# Refining a minibinder against a GntR family regulator

Target sequence, from a GntR family transcriptional regulator of Alphaproteobacteria: MAQSGKTTKAEVLDHLRHAILTQALAPGADLDEATLSEQWQMSRTPLRDVLRQLAGEGYVEIRENRGARVAEMSHTTLRDFFWQHQ

Starting binder, 81 residues: MSFREEIRERLEEILEEAKEVAPDLMEEFPFSEEDVDKLVEKLAEKDEDDAKEILYLLKALVKKGPKPTGKVVMFLRQLMQ

Co-folded model of the target and the binder:
């Protein structure tokens, strides 16, 4: 595993949005914090901020345990997102 | 006009507006004629009232700006898979 310069929250956000939209990360796929932390060389706190922001944008669902899942879009989730952002 | 034709017309209007509202996003994630055909088929499989509400919500979200348009793209890309 190669070490590189520190990865920013913005870079991880952009990458994950793109991966979700292209379905490189499939709907419903688990986003494990430990795996993402190792992959991005990012500690737990900024990674949770990234996941929370993705959840606020509707790209992921946060579970009470660790990590998140890629959101599965449906008529219901679309309606809920619309009303949350009125 | 048939239900499928109505879906296609409204979907094409949504995609045209999305190109105006979020041009960079739509350039990165374009929808081909084949993609539109598949989306029309998927929407036509739904109850007519549900399909009409979905189309209304998609258009409304596009009008709210580039970030809500990201959800429209996410929904449509998942729908056609």
């Amino acid at each position: 595993m190669a070490q590189s310069g520190k990865t920013t929250k913005a870079e991880v956000l952009d990458h994950l949005r793109h991966a979700i939209l292209t379905q490189a990360l499939a709907p419903g796929a688990d986003l494990d914090e430990a795996t993402l932390s190792e992959q991005w060389q990012m500690s737990r706190t900024p990674l949770r901020d990234v996941l929370r922001q993705l959840a606020g944008e509707g790209y992921v669902e946060i579970r009470e345990n660790r990590g998140a899942r890629v959101a599965e879009m449906s008529h219901t989730t679309l309606r809920d997102f619309f009303w949350q952002h009125q | 006009m048939s239900f499928r034709e109505e879906i296609r017309e409204r979907l094409e209007e949504i995609l045209e507006e999305a190109k105006e509202v979020a041009p960079d996003l739509m350039e990165e994630f374009p929808f081909s004629e084949e993609d539109v055909d598949k989306l029309v088929e998927k929407l036509a499989e739904k109850d007519e009232d549900d399909a009409k509400e979905i189309l209304y919500l998609l258009k409304a979200l596009v009008k709210k700006g580039p970030k809500p348009t990201g959800k429209v793209v996410m929904f449509l890309r998942q729908l056609m898979q």

The site has a hydrophobic core in two parts. The target's Ile20, Leu21, Tyr59 and Met73 meet binder helix 5, while its Leu78, Phe81 and Phe82 lie mainly against binder helix 4. Around them are the target's polar His18, Gln23, His75, Arg79 and His85.

All structures here are computed, and every gain, loss or tie is a calculated estimate rather than a measurement. Each round is compared with the parent sequence, the best design up to that point.

## Round 1: D50A and F75I

With D50A and F75I, predicted affinity falls. Both lie in the interface, on binder helices 4 and 5. Ala50 only grazes the target's His75, where aspartate packed. Ile75 keeps the target's Met73 and Leu78 but misses Ser74, which the phenyl ring reached. Smaller side chains probably cover the surface less well, though either change could be responsible. Neither is kept.

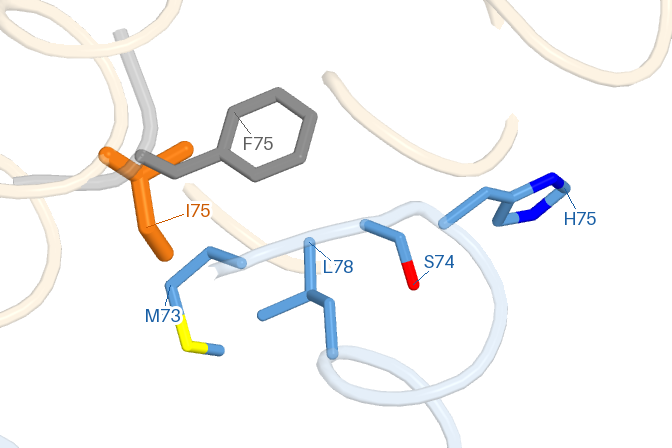
F75I beside target Met73, Ser74, His75 and Leu78, with the old side chain gray, the new one orange and target residues blue. These views use one predicted model apiece and draw its polar contacts as dashes; the text goes by what most predictions agree on, which may be fewer bonds.

## Round 2: E53D and M74Q

E53D with M74Q ranks about level with the parent sequence. On helix 4, the shorter Asp53 preserves the hydrogen bond to target His75 and the salt bridge to Arg79. On helix 5, Gln74 retains methionine's packing on target Leu21, Tyr59 and Met73, but not on Ile20 or Ala71. A neutral amide seems tolerable here, but the parent sequence stays.

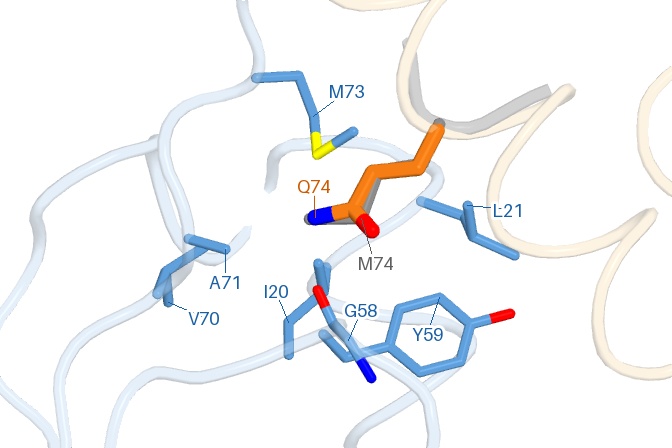
M74Q among target Ile20, Leu21, Tyr59, Ala71 and Met73.

## Round 3: E28N and M74K

E28N and M74K together are predicted to weaken binding greatly. Asn28, on binder helix 2, gives up glutamate's contact with target His18. Lys74 hydrogen-bonds to the backbone of target Ala71, but loses Met73 and brings a charge against Ile20, Leu21 and Tyr59. Stripping water from that charge is a plausible cost, although its share is not isolated. Both changes are dropped.

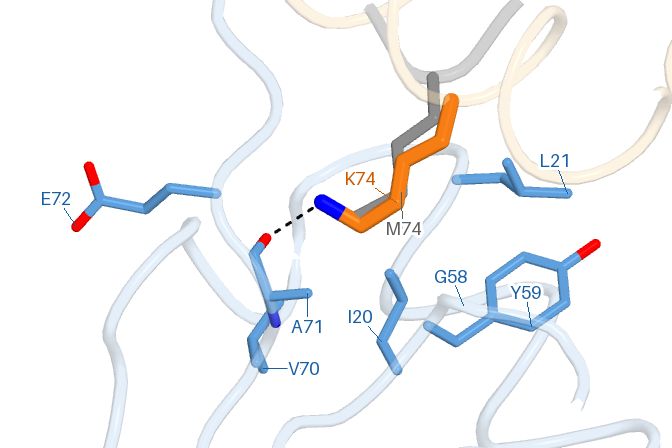
M74K near target Ile20, Leu21, Tyr59 and Ala71.

## Round 4: M74L

M74L is superior by the score. Leucine packs on target Leu21, Tyr59 and Met73, without methionine's contacts to Ile20 and Ala71, so wider contact is not the explanation. Glutamine touched the same residues, which suggests that the nature of the side chain matters: leucine is nonpolar and has less flexibility to lose on binding than methionine. This design becomes the parent sequence.

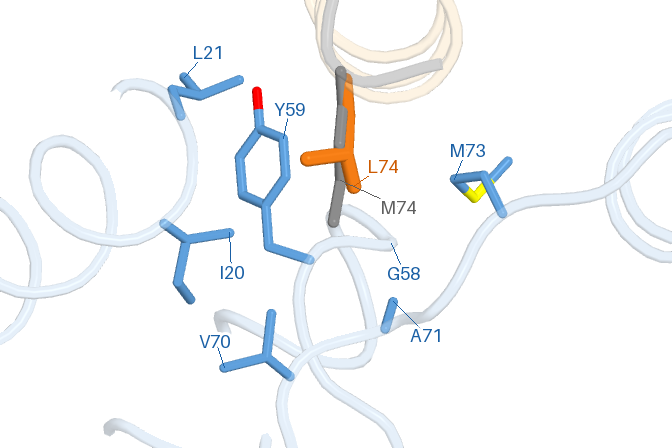
M74L among target Ile20, Leu21, Tyr59 and Met73.

## Round 5: D50L and G70Y

The design carrying D50L and G70Y is expected to be a much weaker binder. Leu50 packs on target His75 as aspartate did. On helix 5, Gly70 only skirted target Leu21 and Tyr59, whereas Tyr70 packs on Tyr59; elsewhere, binder Lys64 loses target Phe82. The ring may crowd a close approach, or the lost acid may matter near target Arg79. The pair is discarded.

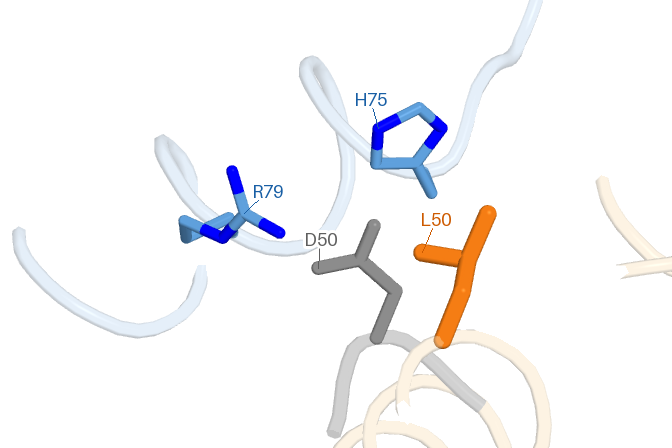
D50L beside target His75 and Arg79.

## Round 6: Q81A

Q81A leaves predicted affinity essentially unchanged. The binder's last residue packs on target Gln23 as glutamine and hardly reaches it as alanine. This contact from a terminal loop apparently contributes little, and the parent sequence stands.

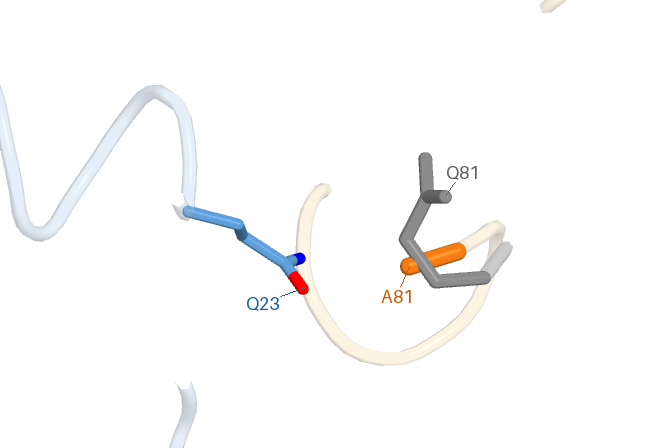
Q81A next to target Gln23.

## Round 7: R77N

R77N ranks lower. This helix 5 position keeps its backbone hydrogen bond to target Gln23, and asparagine adds one to the backbone of target Leu21, so the contacts do not explain the decline. Asparagine's poorer fit in helices, or the loss of charge, might. Binder Arg77 stays.

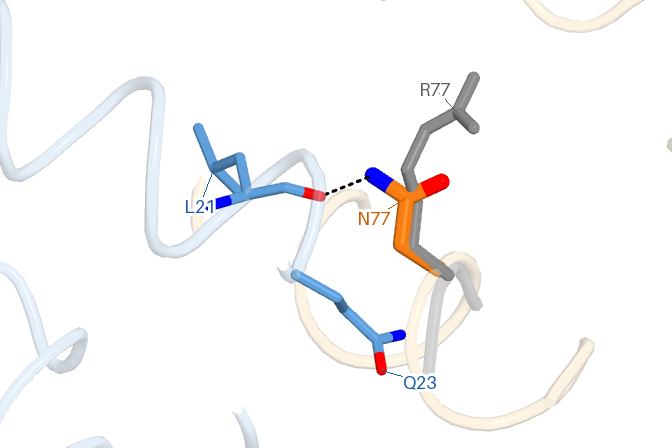
R77N beside target Leu21 and Gln23.

## Round 8: L74R

With L74R, predicted affinity falls steeply. Leucine sat against target Leu21, Tyr59 and Met73; with arginine, the binder cannot be placed with confidence, so there are no new contacts to interpret. Alongside the lysine result, this suggests that the patch resists a long, positively charged side chain. Binder Leu74 is retained.

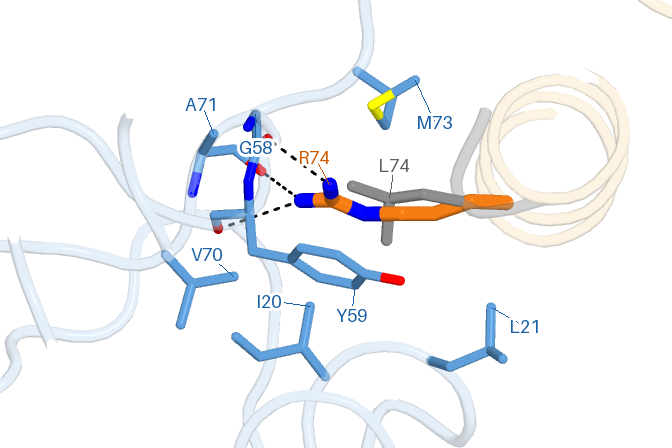
L74R with target Ile20, Leu21, Tyr59 and Met73.

## Round 9: L57M and P68H

L57M plus P68H makes no appreciable difference to the ranking. On helix 4, Met57 packs on target Leu78, Arg79 and Phe82, just as leucine did. On helix 5, His68 packs on target Phe81 and His85, where proline only brushed Phe81. Target Phe82 gains binder Tyr56 and loses binder Lys64. The added contact brings no net benefit, and neither change is adopted.

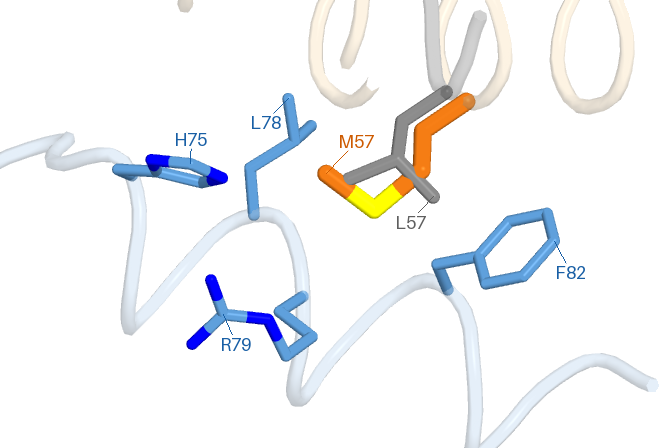
L57M against target Leu78, Arg79 and Phe82.

## Round 10: K71R and F75Y

K71R and F75Y, both on helix 5, are about even with the parent sequence by the score. Arg71 still packs on target Gly58 and Phe81, but lacks lysine's hydrogen bond to the Gly58 backbone and its contact with Met73. Tyr75 covers target Met73, Ser74 and Leu78 as phenylalanine did. The ring seems to tolerate a hydroxyl, and the lysine hydrogen bond may be worth little. The parent sequence is unchanged.

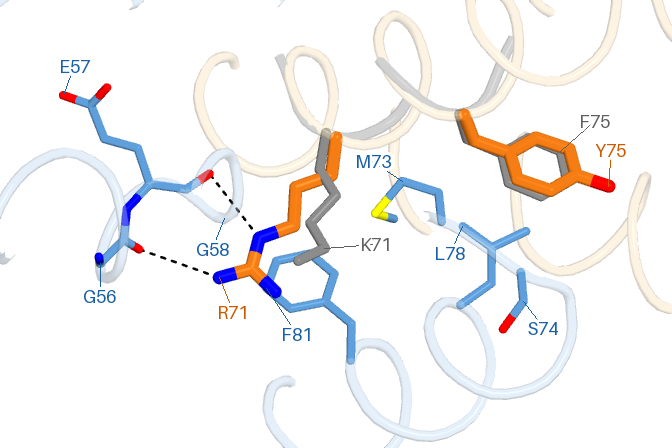
K71R and F75Y with target Gly58, Met73, Ser74, Leu78 and Phe81.

## Round 11: Y56V and L61F

Y56V and L61F, both on helix 4, are predicted to weaken binding. Val56 loses tyrosine's glancing contact with target Phe82. Phe61 keeps leucine's packing on target Phe81 and Phe82 and extends to Leu78. The ring may be too bulky, or β-branched valine may unsettle the helix; the pair cannot separate these possibilities. Neither goes forward.

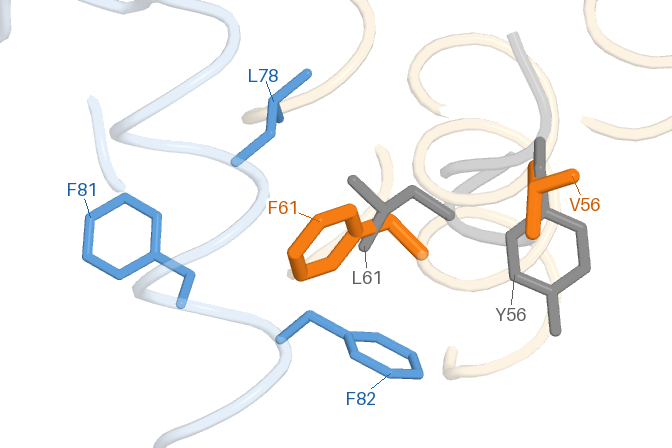
L61F and Y56V near target Leu78, Phe81 and Phe82.

## Round 12: F75M

F75M is inferior by the score. Methionine touches the same target residues, Met73, Ser74 and Leu78, but contacts disappear elsewhere: binder Glu28 with target His18, binder Phe29 with target Thr22, and binder Gln78 with target Met73. Since tyrosine was tolerated and the isoleucine design declined, a rigid, flat ring probably seats the binder best. Binder Phe75 remains.

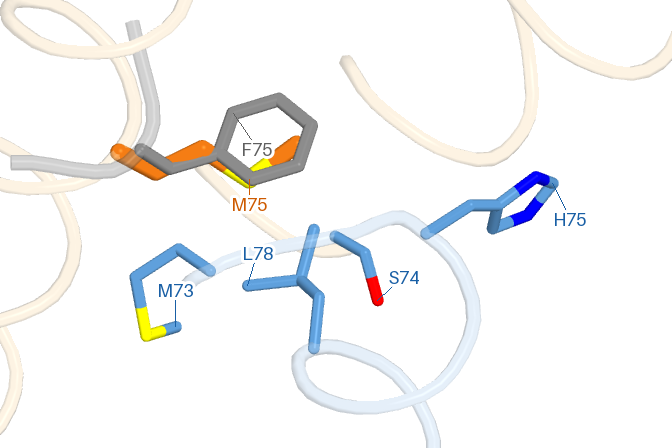
F75M against target Met73, Ser74, His75 and Leu78.

## Round 13: V62A and Q81A

When V62A accompanies Q81A, predicted affinity rises. Position 62, on helix 4, makes no lasting target contact as either residue, and Ala81 again barely reaches target Gln23. Binder Glu28 and Lys64 also lose their packing on target His18 and Phe82, respectively, so contacts do not account for the gain. Q81A alone was neutral, which points to V62A or the combination, perhaps through alanine's preference for helices. Both enter the parent sequence.

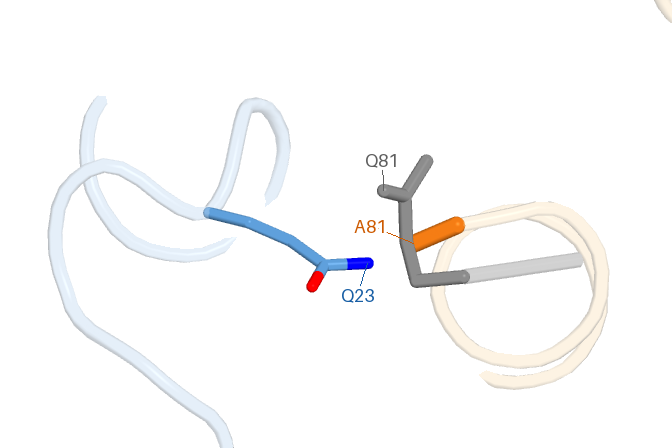
Q81A beside target Gln23.

## Round 14: L57R and K67R

L57R with K67R ranks far lower. Arg57 keeps only target Phe82, abandoning leucine's contacts with Leu78 and Arg79. On helix 5, position 67 shifts from target Gly56 to Glu57, and binder Lys71 loses its hydrogen bond to the target backbone. Lost hydrophobic packing and a positive charge near target Arg79 are likely costs, though K67R may contribute. Both are set aside.

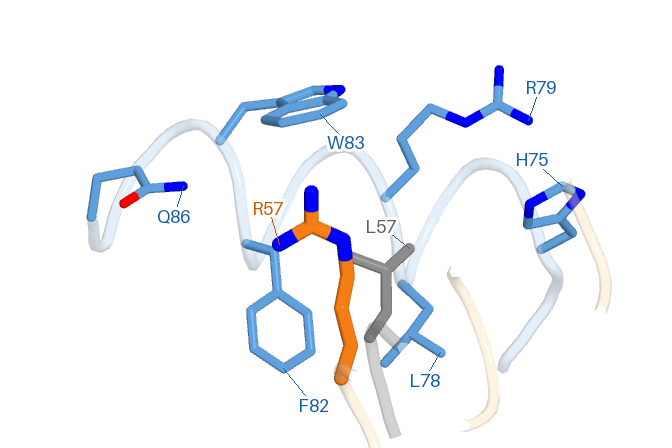
L57R near target Leu78, Arg79 and Phe82.

## Round 15: L57M

L57M alone is predicted to bind about as well as the parent sequence. Methionine again reproduces leucine's packing on target Leu78, Arg79 and Phe82. Binder Ile54 and Tyr56 pick up target Leu78 and Phe82, respectively, while binder Glu53 stops packing on target His75. Either nonpolar side chain appears to serve, and leucine stays in the parent sequence.

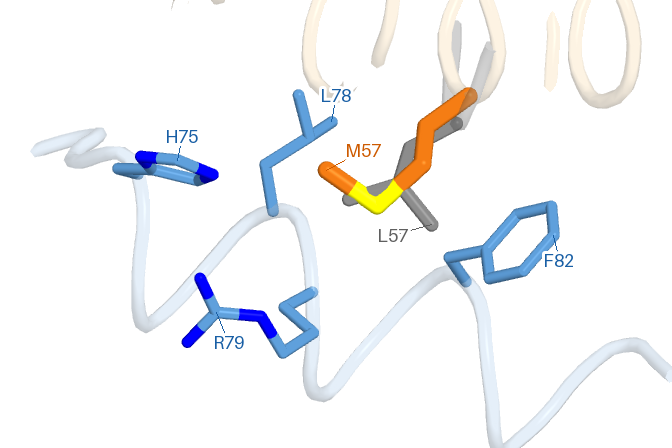
L57M with target His75, Leu78, Arg79 and Phe82.

## Round 16: L61E and R77E

L61E and R77E yield what is expected to be a far weaker binder. Leu61 packed on target Leu78, Phe81 and Phe82; glutamate merely grazes Phe81. Glu77 keeps the hydrogen bond to target Gln23, which uses the binder's backbone. Binder Lys71 loses its bond to target Gly58 and its packing on Met73. An acid facing the hydrophobic patch is the likelier cause, but the charge reversal at 77 could also count. Neither change is retained.

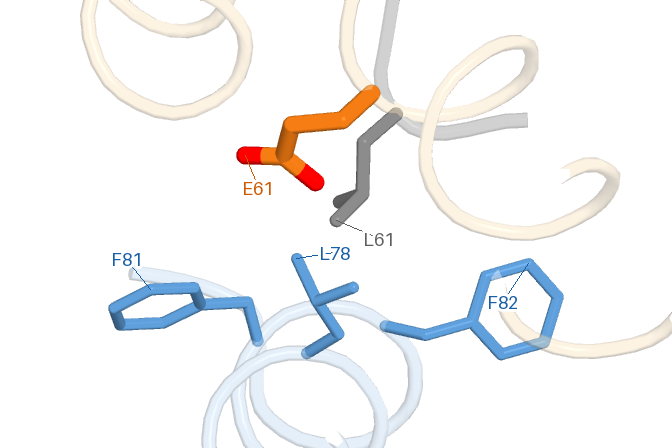
L61E facing target Leu78, Phe81 and Phe82.

## Round 17: L57M and K71A

L57M combined with K71A is predicted to strengthen binding. Met57 and its neighbors behave as in round 15. Ala71 keeps only target Phe81, giving up lysine's packing on Gly58 and Met73 and its hydrogen bond to the Gly58 backbone. Because L57M alone was neutral, K71A or the combination is implicated. Removing a flexible, charged side chain from beside Phe81 may outweigh the lost bond, which would also fit arginine being no improvement. Both changes are kept.

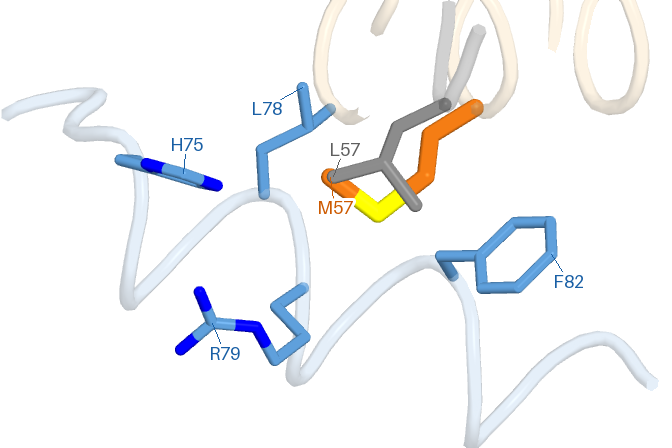
L57M beside target His75, Leu78, Arg79 and Phe82.

## The resulting design

The round 17 design is the best overall. It carries L57M, V62A, K71A, M74L and Q81A, ranks far above the start, and has a confidently predicted interface.

Final binder: MSFREEIRERLEEILEEAKEVAPDLMEEFPFSEEDVDKLVEKLAEKDEDDAKEILYMLKALAKKGPKPTGAVVLFLRQLMA

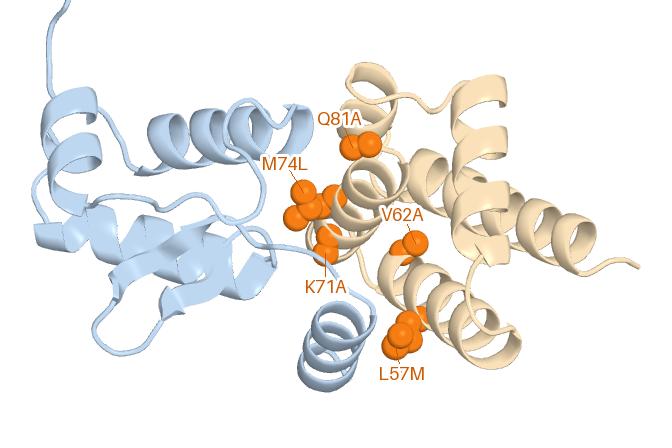
The final complex, with the target pale blue, the binder pale orange and side chains that differ from the start as orange spheres.

## What this target wants

The predictions favor nonpolar side chains on binder helices 4 and 5. Position 74 does best with leucine against target Leu21, Tyr59 and Met73, and position 75 with an aromatic ring over target Met73, Ser74 and Leu78. Leucine or methionine at 57 and leucine at 61 cover the target's Leu78, Phe81 and Phe82 patch. Alanine is favored at 71 and, away from the interface, at 62, though each was tested only with another change.

Polar contacts border this core. An acid at binder position 53 pairs with target His75 and Arg79, binder Arg77 is preferred to asparagine, and binder Lys64 and Gln78 hydrogen-bond to the target backbone, although those two were never varied. Binder Glu28 and Phe29 meet target His18, while position 81 seems to matter little.

The predictions argue most clearly against positive charge at binder position 74. Paired changes also caution against arginine at 57, glutamate or phenylalanine at 61, a large ring at 70, and removing the acid at 50. Extra contacts or hydrogen bonds alone are a poor guide to predicted affinity here; matching each side chain's shape and polarity to the surface appears to count for more.